# Worked Problems in Binding a Helix-and-Strand Site on a Bacterial Toxin

The target is a toxin protein from Microbacteriaceae, and the binder is an antibody Fv, a heavy-chain and a light-chain variable domain. The site sets a mixed chemical problem. Its helices offer small and greasy side chains (A17, L20, A24, I83, A86, I90), and nearby strands add A28, F29, V48 and M57. Among these sit positively charged arginines (R26, R27, R87) and two histidines (H21, H25). A binder has to cover the greasy parts while coping with the charge and the polar groups. Which side chains can do that, and where?

Target sequence, with the residues above numbered along it: MRTRWTDSADKHGIDHADTLHAIAHRRAFIAAYDPARVEGKPPADLFVGPTVDGTQMLEVLVHRYIPDAVEIFHVMELRSSTIERARKIIEQRRKEQE

Starting binder: VH: QVQLQQSGAELVRPGTSVKMSCKAAGYNFNNYSTGWIKQRPGHGLEWIGDIFQGLGYTNYNEKFKVKATLTADTSSVTAYMQLSSLTSEDSAIYYCTRESSKGFDYWGQGTLVTVSA VL: DIVMTQSPSSLAMSVGQKVTLSCKSSQSLFFYHSKINFLAWYQQKPGQSPKMLVYFASNRESGVPDRFIGSGSGTDFTLTISSVQAEDLADYFCQQNFSDPLTFGAGTKLELK

The predicted pose of the binder on its target:
């Protein structure tokens, strides 16, 4: 898998190794977490996963490109606002499948 | 101090369901996953699945996807597993665990389930 | 599914002897991007729950004595107990945390002579 890092991905000082670990060992994944806001980009997907040492839970936003490229544009310690929004999306999608 | 306290042993009949609990203490419950492990003599340890309880996000071993249902109640800081359509193959000790990137770093004491005709 | 194969299945040792337990995976557990081998070792004493000893193939969990040494990479891993103590009587399991479904080895039973 090829990885590309935007300047915004580094804003919060999270090591790239921790970010890649959080993606690989994700505790949750929400495809199309944010709609595409920029023409030509796919929707943003959310990964929630731990750092290598397990001391932090990270939120990671990416654009996934076919066949196997990922653009990482947001990484930081998981925020309560992200938890609230992600929980709502998970619950809404569960109800739509019922 | 991290603790996982599981509910007591169950003696149940085939074809019924059982729901067991795993009460957590000493860590931020919503920032970890709770895993569930089956242990039978001669069959070793089997991962059933996990739940990231902060989001209610579940992952299942396909072998157990129909058998087990994982839930959590964040207000009572408790994870649950329900086993359905019980058979003698379901007689085992079931552990809850705290899952981290390291693996299963803390384990409950286990819940013995005995399925007897 | 990644198959985890442990050897030997049982082993009897005297206090003070060096023990080497083997764990082989059917696929590499090495994650290229983080350079981590997703392999853990657990100890289960009779009548008790498993306890983590080693994570990421070679990192000792907090509170685990220095005599427990994890090593290996890719598909071949070992747990070495440099000088066995009486309290080390247990079953030892390896477990891959690389891909779902997460899987365990069948275990090695360590007994004292």
């Amino acid at each position: 898998m090829r990885t590309r890092w935007t300047d915004s991905a580094d804003k919060h000082g999270i090591d790239h190794a921790d970010t890649l670990h959080a993606i690989a060992h994700r505790r949750a994944f929400i495809a199309a977490y944010d709609p595409a806001r920029v023409e030509g980009k796919p929707p943003a997907d959310l990964f929630v996963g731990p750092t290598v040492d397990g001391t932090q839970m990270l939120e990671v936003l990416v654009h996934r490109y076919i066949p196997d490229a990922v653009e990482i544009f947001h990484v930081m310690e998981l925020r309560s606002s992200t938890i609230e929004r992600a929980r709502k999306i998970i619950e809404q999608r569960r109800k739509e499948q019922e | 101090q991290v603790q996982l306290q599981q509910s007591g042993a169950e003696l149940v009949r085939p074809g019924t369901s059982v729901k067991m609990s795993c009460k957590a203490a000493g860590y931020n419950f919503n920032n970890y996953s709770t895993g569930w492990i089956k242990q039978r003599p001669g069959h070793g340890l089997e991962w059933i699945g996990d739940i990231f309880q902060g989001l209610g996000y579940t992952n299942y071993n396909e072998k157990f996807k129909v058998k087990a249902t994982l839930t959590a109640d964040t207000s009572s800081v408790t994870a649950y597993m329900q086993l359905s359509s019980l058979t003698s193959e379901d007689s085992a000790i079931y552990y809850c665990t705290r899952e981290s990137s390291k693996g299963f770093d803390y384990w409950g004491q286990g819940t013995l389930v005995t399925v007897s005709a | 599914d990644i198959v985890m194969t442990q050897s030997p299945s049982s082993l009897a040792m005297s206090v003070g002897q060096k023990v080497t337990l083997s764990c082989k995976s059917s696929q590499s557990l090495f994650f290229y991007h983080s350079k981590i081998n997703f392999l853990a070792w657990y100890q289960q004493k009779p009548g008790q729950s498993p306890k983590m000893l080693v994570y990421f193939a070679s990192n000792r969990e907090s509170g685990v004595p220095d005599r427990f040494i994890g090593s290996g990479s890719g598909t071949d891993f070992t747990l070495t107990i440099s000088s066995v103590q009486a309290e080390d009587l247990a079953d030892y399991f390896c477990q891959q945390n690389f891909s779902d479904p997460l899987t365990f080895g069948a275990g090695t039973k360590l007994e004292l002579k």

Binder residues are numbered sequentially along each chain, not by an antibody numbering scheme. Structures and outcomes alike are computed by a prediction model; nothing here was measured in an assay. The starting design has no reliable predicted placement on the target, so its contacts cannot be described. Each mutant below is built on the best design so far and compared with it.

## Problem 1: heavy-chain G54A

What is the likely effect of G54A, in the second heavy-chain loop, CDR-H2?

Result: Likely a gain in predicted binding, so A54 is carried forward. The starting placement was unreliable, so there is no earlier contact to compare. In the mutant, the backbone of A54 hydrogen-bonds to target R87. Alanine is less flexible than glycine, which may help hold the loop in place, though this contact alone cannot prove it.

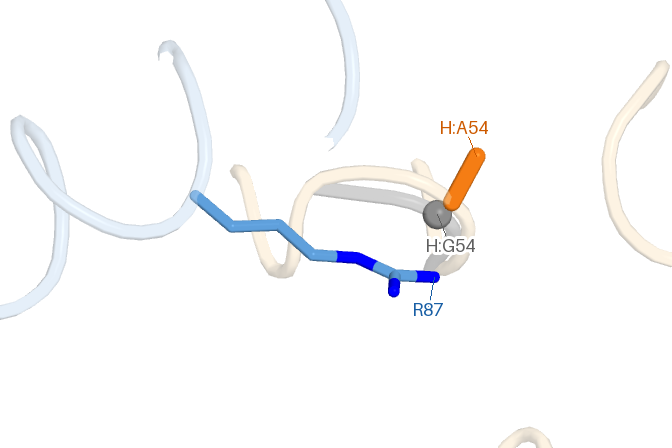
Heavy-chain G54A with target R87; in all close-ups the old side chain is gray, the new one orange and the target blue. Dashes in these pictures mark polar contacts in a single prediction; a bond that most other predictions lack is treated as absent in the text.

## Problem 2: heavy-chain D50S

Would you expect D50S, at the start of CDR-H2, to help this binder engage the target?

Result: No, predicted engagement seems unaffected, and D50 stays. Neither the aspartate nor the serine makes a steady contact with the target. Swapping a charged side chain for a small neutral one probably matters little where neither reaches the surface.

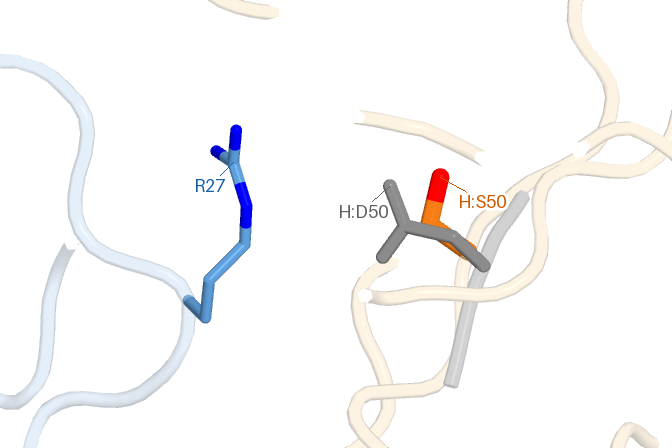
Heavy-chain D50S, with target R27 drawn.

## Problem 3: light-chain F31D

Does F31D, in the first light-chain loop, CDR-L1, leave predicted binding intact?

Result: No, it is predicted to impair binding, and F31 is kept. In the best design so far, the F31 ring rests against target L20 and A24, two nonpolar helix residues. With D31 the model no longer finds a trustworthy placement, so no new contacts can be listed. A likely reason is that a charged acid is a poor substitute for an aromatic ring on a greasy patch.

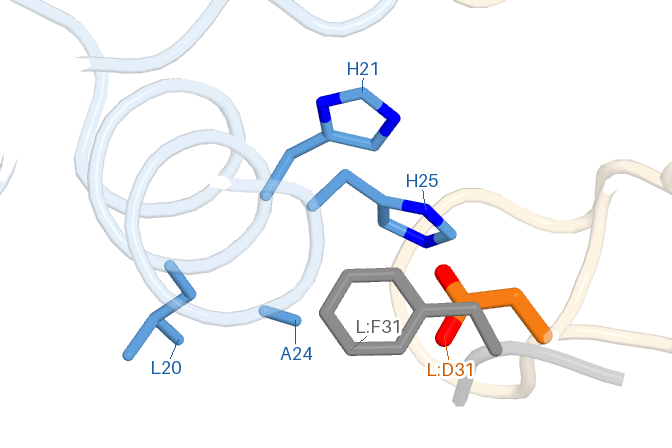
Light-chain F31D with target L20, H21, A24 and H25.

## Problem 4: light-chain N97S

What is the likely effect of N97S, in the third light-chain loop, CDR-L3?

Result: Likely no real change in binding, so N97 stays for now. Before and after, the residue's backbone hydrogen-bonds to target H25. Since that bond does not come from the side chain, either residue can plausibly supply it.

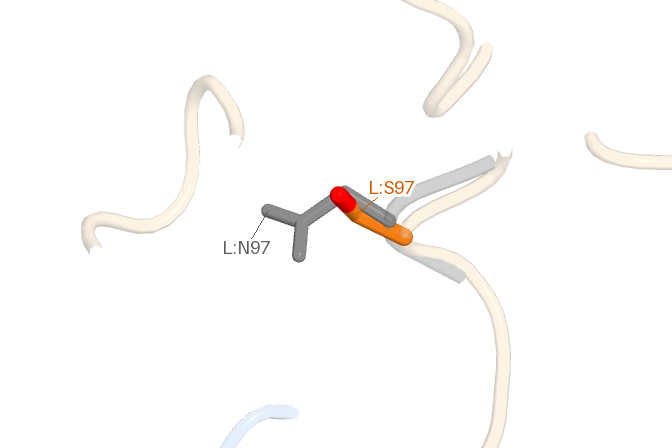
Light-chain N97S; no target residue is close enough to be drawn.

## Problem 5: heavy-chain F52S

Would you expect F52S, in CDR-H2, to help this binder engage the target?

Result: No, it should hinder engagement severely, by prediction, and F52 is kept. F52 lies against target R27, V48, M57 and L78, so one ring covers several side chains at once. The serine mutant has no dependable placement. Serine is small and polar, and probably cannot replace that broad nonpolar contact.

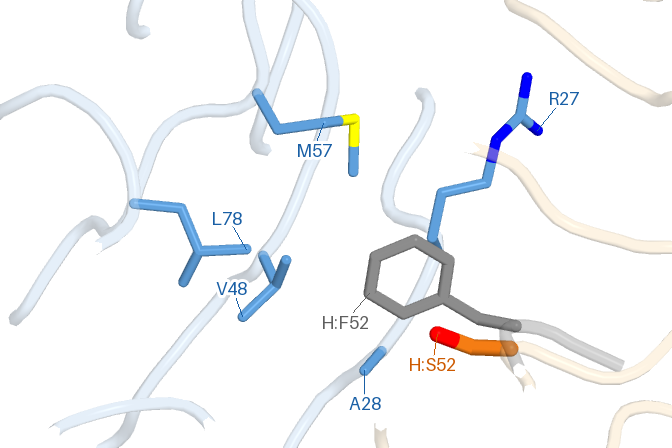
Heavy-chain F52S with target R27, A28, V48, M57 and L78.

## Problem 6: heavy-chain E99R

Does E99R, in the third heavy-chain loop, CDR-H3, leave predicted binding intact?

Result: Yes, and it is predicted to improve it by a wide margin, so R99 joins the best design so far. This is a surprise on charge alone. E99 only grazes target R27, whereas R99 lies against it, placing two positive charges close together. Heavy-chain Y57 also gives up its packing against R27 in this model. The longer side chain does make more contact, but the contacts do not fully explain so large a gain.

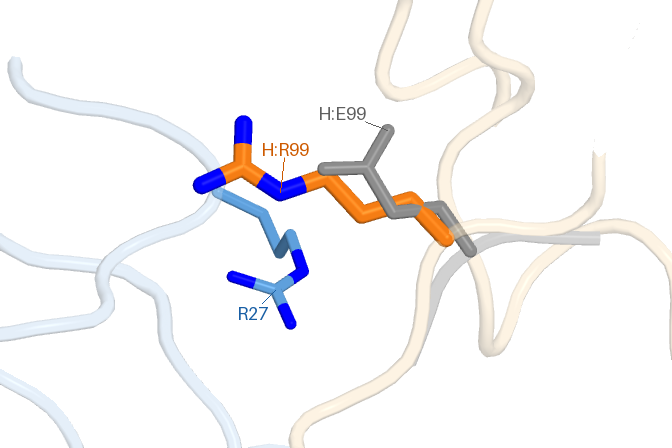
Heavy-chain E99R with target R27.

## Problem 7: light-chain S34T

What is the likely effect of S34T, in CDR-L1?

Result: Likely a gain in predicted binding, and T34 is carried forward. S34 makes only marginal contact with target V52. T34 settles against target A17 instead. Threonine keeps serine's hydroxyl and adds a methyl group, and that small nonpolar addition may suit an alanine neighbor.

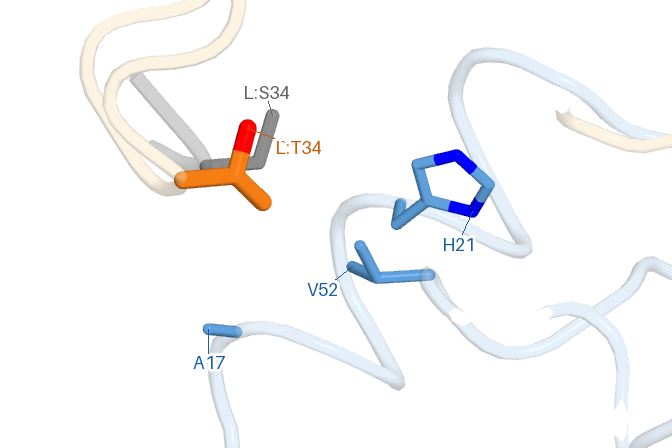
Light-chain S34T with target A17, H21 and V52.

## Problem 8: heavy-chain N31L/Y32S with light-chain F38Y/N97S

Would you expect N31L/Y32S in CDR-H1, F38Y in CDR-L1 and N97S in CDR-L3, made together, to help this binder engage the target?

Result: Yes, the set should help, by prediction, and all four mutations are carried forward. N31 has a light contact with target M57; L31 lightly touches M57, L78 and I83. Position 32 has no steady contact either way. F38 already lies against target H21 and H25, and Y38 keeps that while adding a hydrogen bond to H21. S97 keeps the backbone bond to H25.

Other residues shift too. Heavy-chain A54 now meets I83, and heavy-chain S101 gains hydrogen bonds to H21 and to the backbone of T51, while heavy-chain Y57 loses I90. Because the mutations came together, the gain cannot be assigned to any one of them. N97S alone made no real difference in an earlier background.

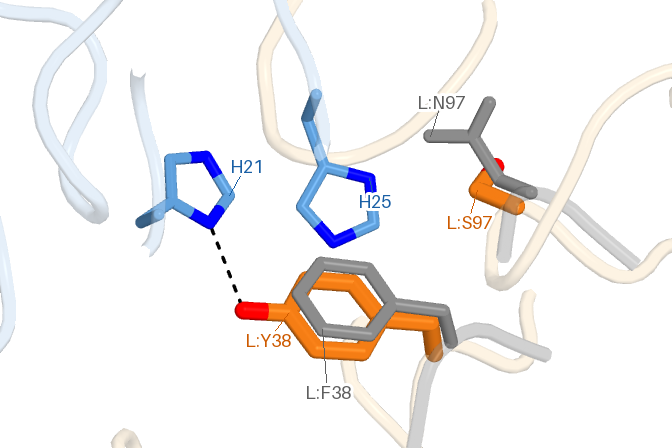
Light-chain F38Y and N97S, with target H21 and H25.

## Problem 9: heavy-chain N59Q

Does N59Q, in CDR-H2, leave predicted binding intact?

Result: Yes, essentially untouched, and N59 stays. The N59 side chain hydrogen-bonds to the backbone of target R27. Q59 loses that bond and only brushes R26 and R27, while heavy-chain Y57 regains contact with I90. That regained contact may offset the lost bond.

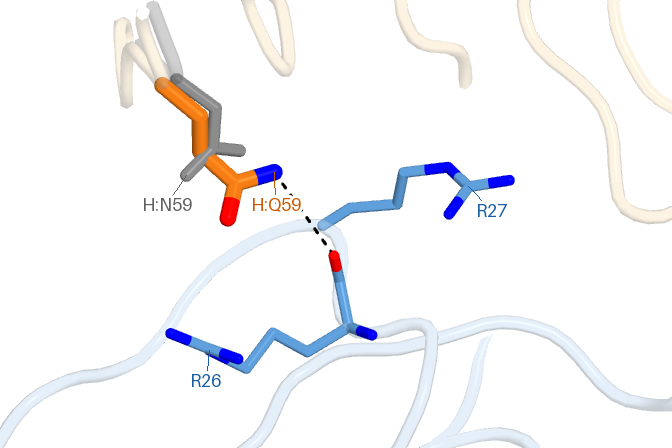
Heavy-chain N59Q with target R26 and R27.

## Problem 10: light-chain I36Y

What is the likely effect of I36Y, in CDR-L1?

Result: Likely no real change in binding, so I36 remains. Both side chains lie against target V52. Isoleucine is purely nonpolar and tyrosine is a larger ring with a hydroxyl, yet either seems able to cover this valine.

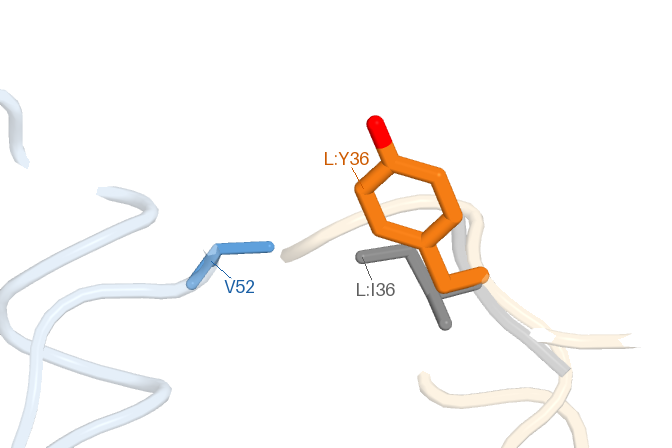
Light-chain I36Y with target V52.

## Problem 11: light-chain F98Y

Would you expect F98Y, in CDR-L3, to help this binder engage the target?

Result: No, predicted engagement seems unaffected, and F98 is retained. Both rings have only a glancing contact with target H25. The added hydroxyl finds no new partner, which fits the flat outcome.

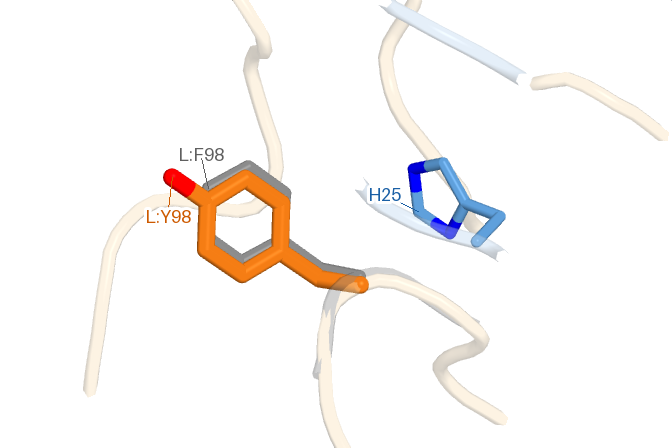
Light-chain F98Y with target H25.

## Problem 12: light-chain H33F

Does H33F, in CDR-L1, leave predicted binding intact?

Result: Yes, essentially untouched, and H33 stays. Histidine and phenylalanine both rest against target L20. Both are flat aromatic rings, so the nonpolar contact probably survives the exchange, and the greasier ring brings no visible benefit.

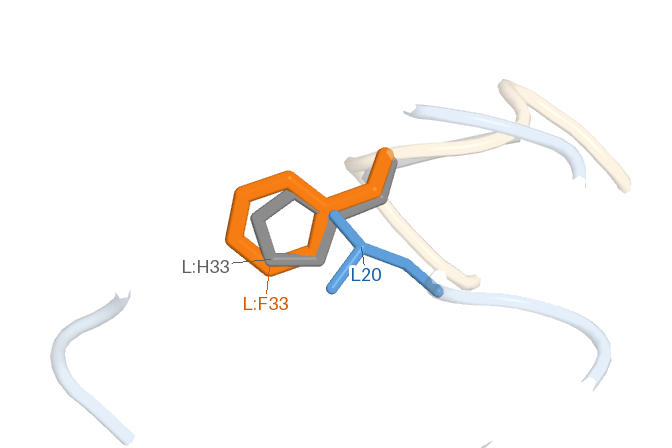
Light-chain H33F with target L20.

## Problem 13: heavy-chain Y57N

What is the likely effect of Y57N, in CDR-H2?

Result: Likely a loss in predicted binding, so Y57 is kept. In the best design so far, Y57 covers target R27, A28 and F29, and its side chain hydrogen-bonds to the backbone of F29. N57 still touches A28 and forms a hydrogen bond to the backbone of R27, but it no longer packs against R27 or F29. The missing aromatic surface is a plausible reason, since a hydrogen bond remains.

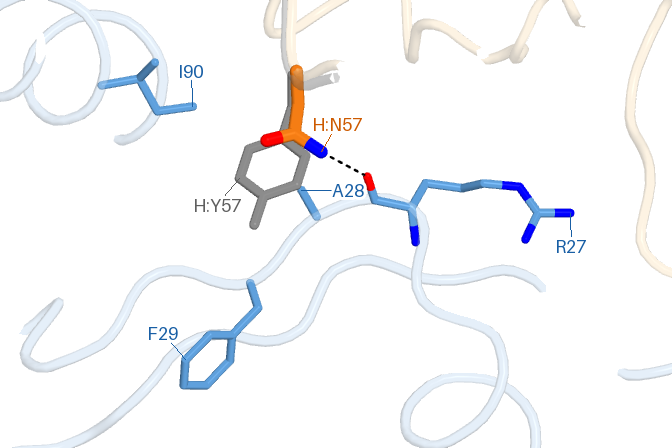
Heavy-chain Y57N with target R27, A28, F29 and I90.

## Problem 14: heavy-chain L55Y

Would you expect L55Y, in CDR-H2, to help this binder engage the target?

Result: No, it should hinder engagement severely, by prediction, and L55 stays. L55 sits against target I83 and A86. Y55 keeps both and adds A28, V48 and I90, so a tally of contacts would point the wrong way. The contacts do not explain the loss; the larger ring may simply fit poorly here.

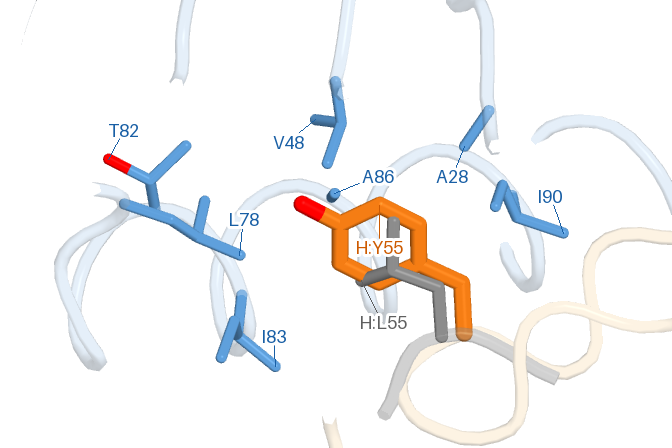
Heavy-chain L55Y with target A28, V48, L78, T82, I83, A86 and I90.

## Problem 15: heavy-chain N59D

Does N59D, in CDR-H2, leave predicted binding intact?

Result: Yes, essentially untouched, and N59 stays again. The hydrogen bond from N59 to the backbone of target R27 gives way to a salt bridge between D59 and R26. Opposite charges attract, but here the new contact seems only to make up for the old one.

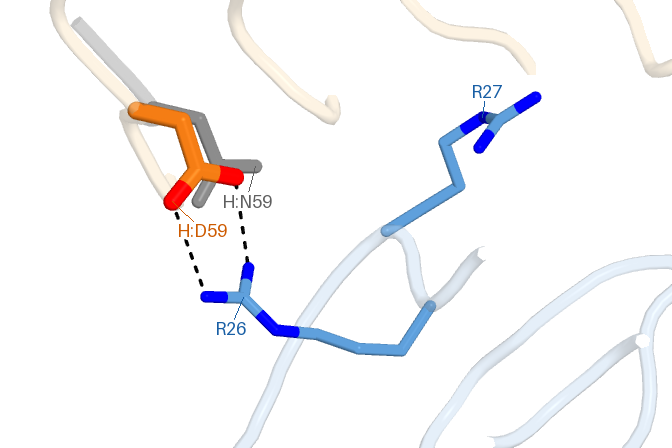
Heavy-chain N59D with target R26 and R27.

## Problem 16: light-chain Y38H

What is the likely effect of Y38H, in CDR-L1?

Result: Likely no real change in binding, so Y38 remains. Y38 hydrogen-bonds to target H21 and lies against H21 and H25. H38 keeps only the H25 contact, and heavy-chain S101 also loses its hydrogen bond to H21. Light-chain F31 now reaches H21, which may partly compensate.

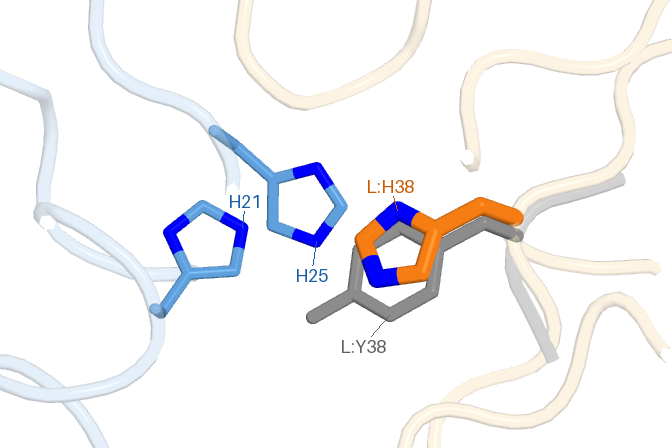
Light-chain Y38H with target H21 and H25.

## Problem 17: heavy-chain N30G

Would you expect N30G, in CDR-H1, to help this binder engage the target?

Result: No, predicted engagement seems unaffected, and N30 stays. Neither residue makes a steady contact with the target, so removing the side chain probably costs nothing at the interface.

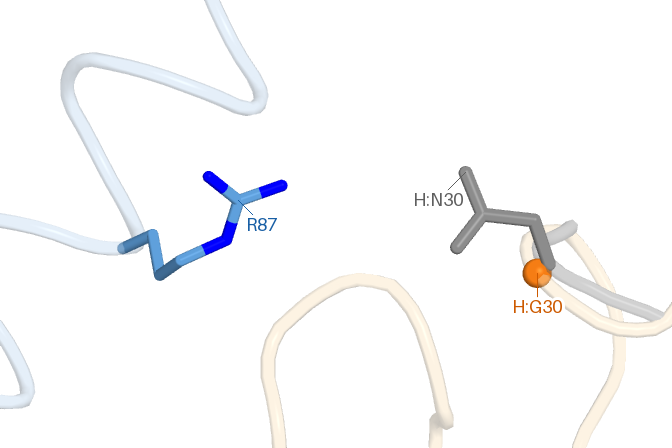
Heavy-chain N30G, with target R87 drawn.

## Problem 18: heavy-chain Y57L

Does Y57L, in CDR-H2, leave predicted binding intact?

Result: No, it is predicted to impair binding, and Y57 is kept. L57 holds on to target A28 and gains I90, but loses R27, F29 and the hydrogen bond to the F29 backbone. Nearby, heavy-chain F52 picks up A28 but drops M57 and L78, and A54 drops I83. Leucine is greasy but not aromatic and cannot hydrogen-bond through its side chain, so it probably replaces only part of what tyrosine does.

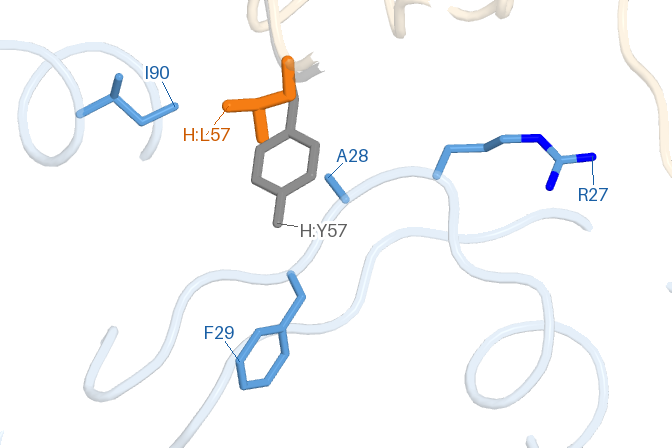
Heavy-chain Y57L with target R27, A28, F29 and I90.

## The overall best design

The overall best is the design from Problem 8. It carries heavy-chain G54A/N31L/Y32S/E99R and light-chain S34T/F38Y/N97S, and is predicted to be far better than the start, with a confident modelled interface.

Final binder: VH: QVQLQQSGAELVRPGTSVKMSCKAAGYNFNLSSTGWIKQRPGHGLEWIGDIFQALGYTNYNEKFKVKATLTADTSSVTAYMQLSSLTSEDSAIYYCTRRSSKGFDYWGQGTLVTVSA VL: DIVMTQSPSSLAMSVGQKVTLSCKSSQSLFFYHTKINYLAWYQQKPGQSPKMLVYFASNRESGVPDRFIGSGSGTDFTLTISSVQAEDLADYFCQQSFSDPLTFGAGTKLELK

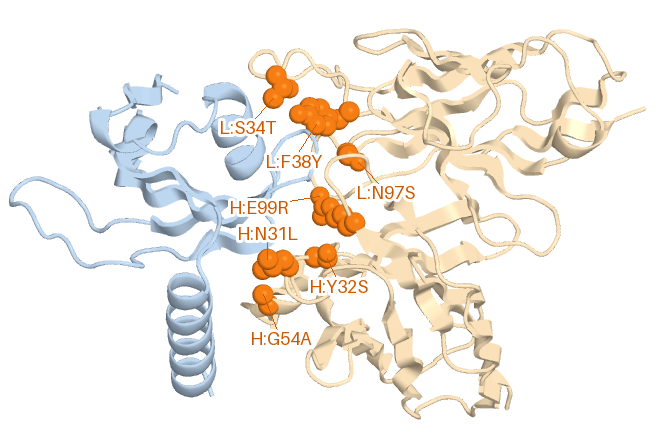
The whole final complex, target pale blue and binder pale orange, with the side chains that differ from the start as orange spheres.

## What this target wants from a binder

The predictions favor a heavy-chain CDR-H2 that fills the greasy site with well-matched side chains. Position 52 wants a broad aromatic: F52 spans R27, V48, M57 and L78, and serine fails badly there. Position 57 wants tyrosine, since neither a polar asparagine nor a greasy leucine replaces it. Position 55 wants leucine against I83 and A86; tyrosine touches more and does far worse. At 54, alanine is favored over glycine.

In CDR-H3, R99 is strongly favored over glutamate beside R27, despite the like charges, so charge matching alone is a poor guide here. On the light chain, F31 should stay aromatic or at least nonpolar against L20 and A24, where an acid is harmful. T34 is favored over serine near A17.

Other positions look forgiving. Heavy-chain 59 accepts asparagine, glutamine or aspartate, and light-chain 33, 36 and 98 accept the swaps tried. Light-chain 38 accepts histidine for tyrosine, so its hydrogen bond to H21 does not look essential. The benefit of L31, S32, Y38 and S97 was seen only for the group, and remains unassigned.

The main things to avoid are small polar or acidic replacements for the buried aromatics, extra bulk at heavy-chain 55, and the assumption that more contacts must mean stronger predicted binding.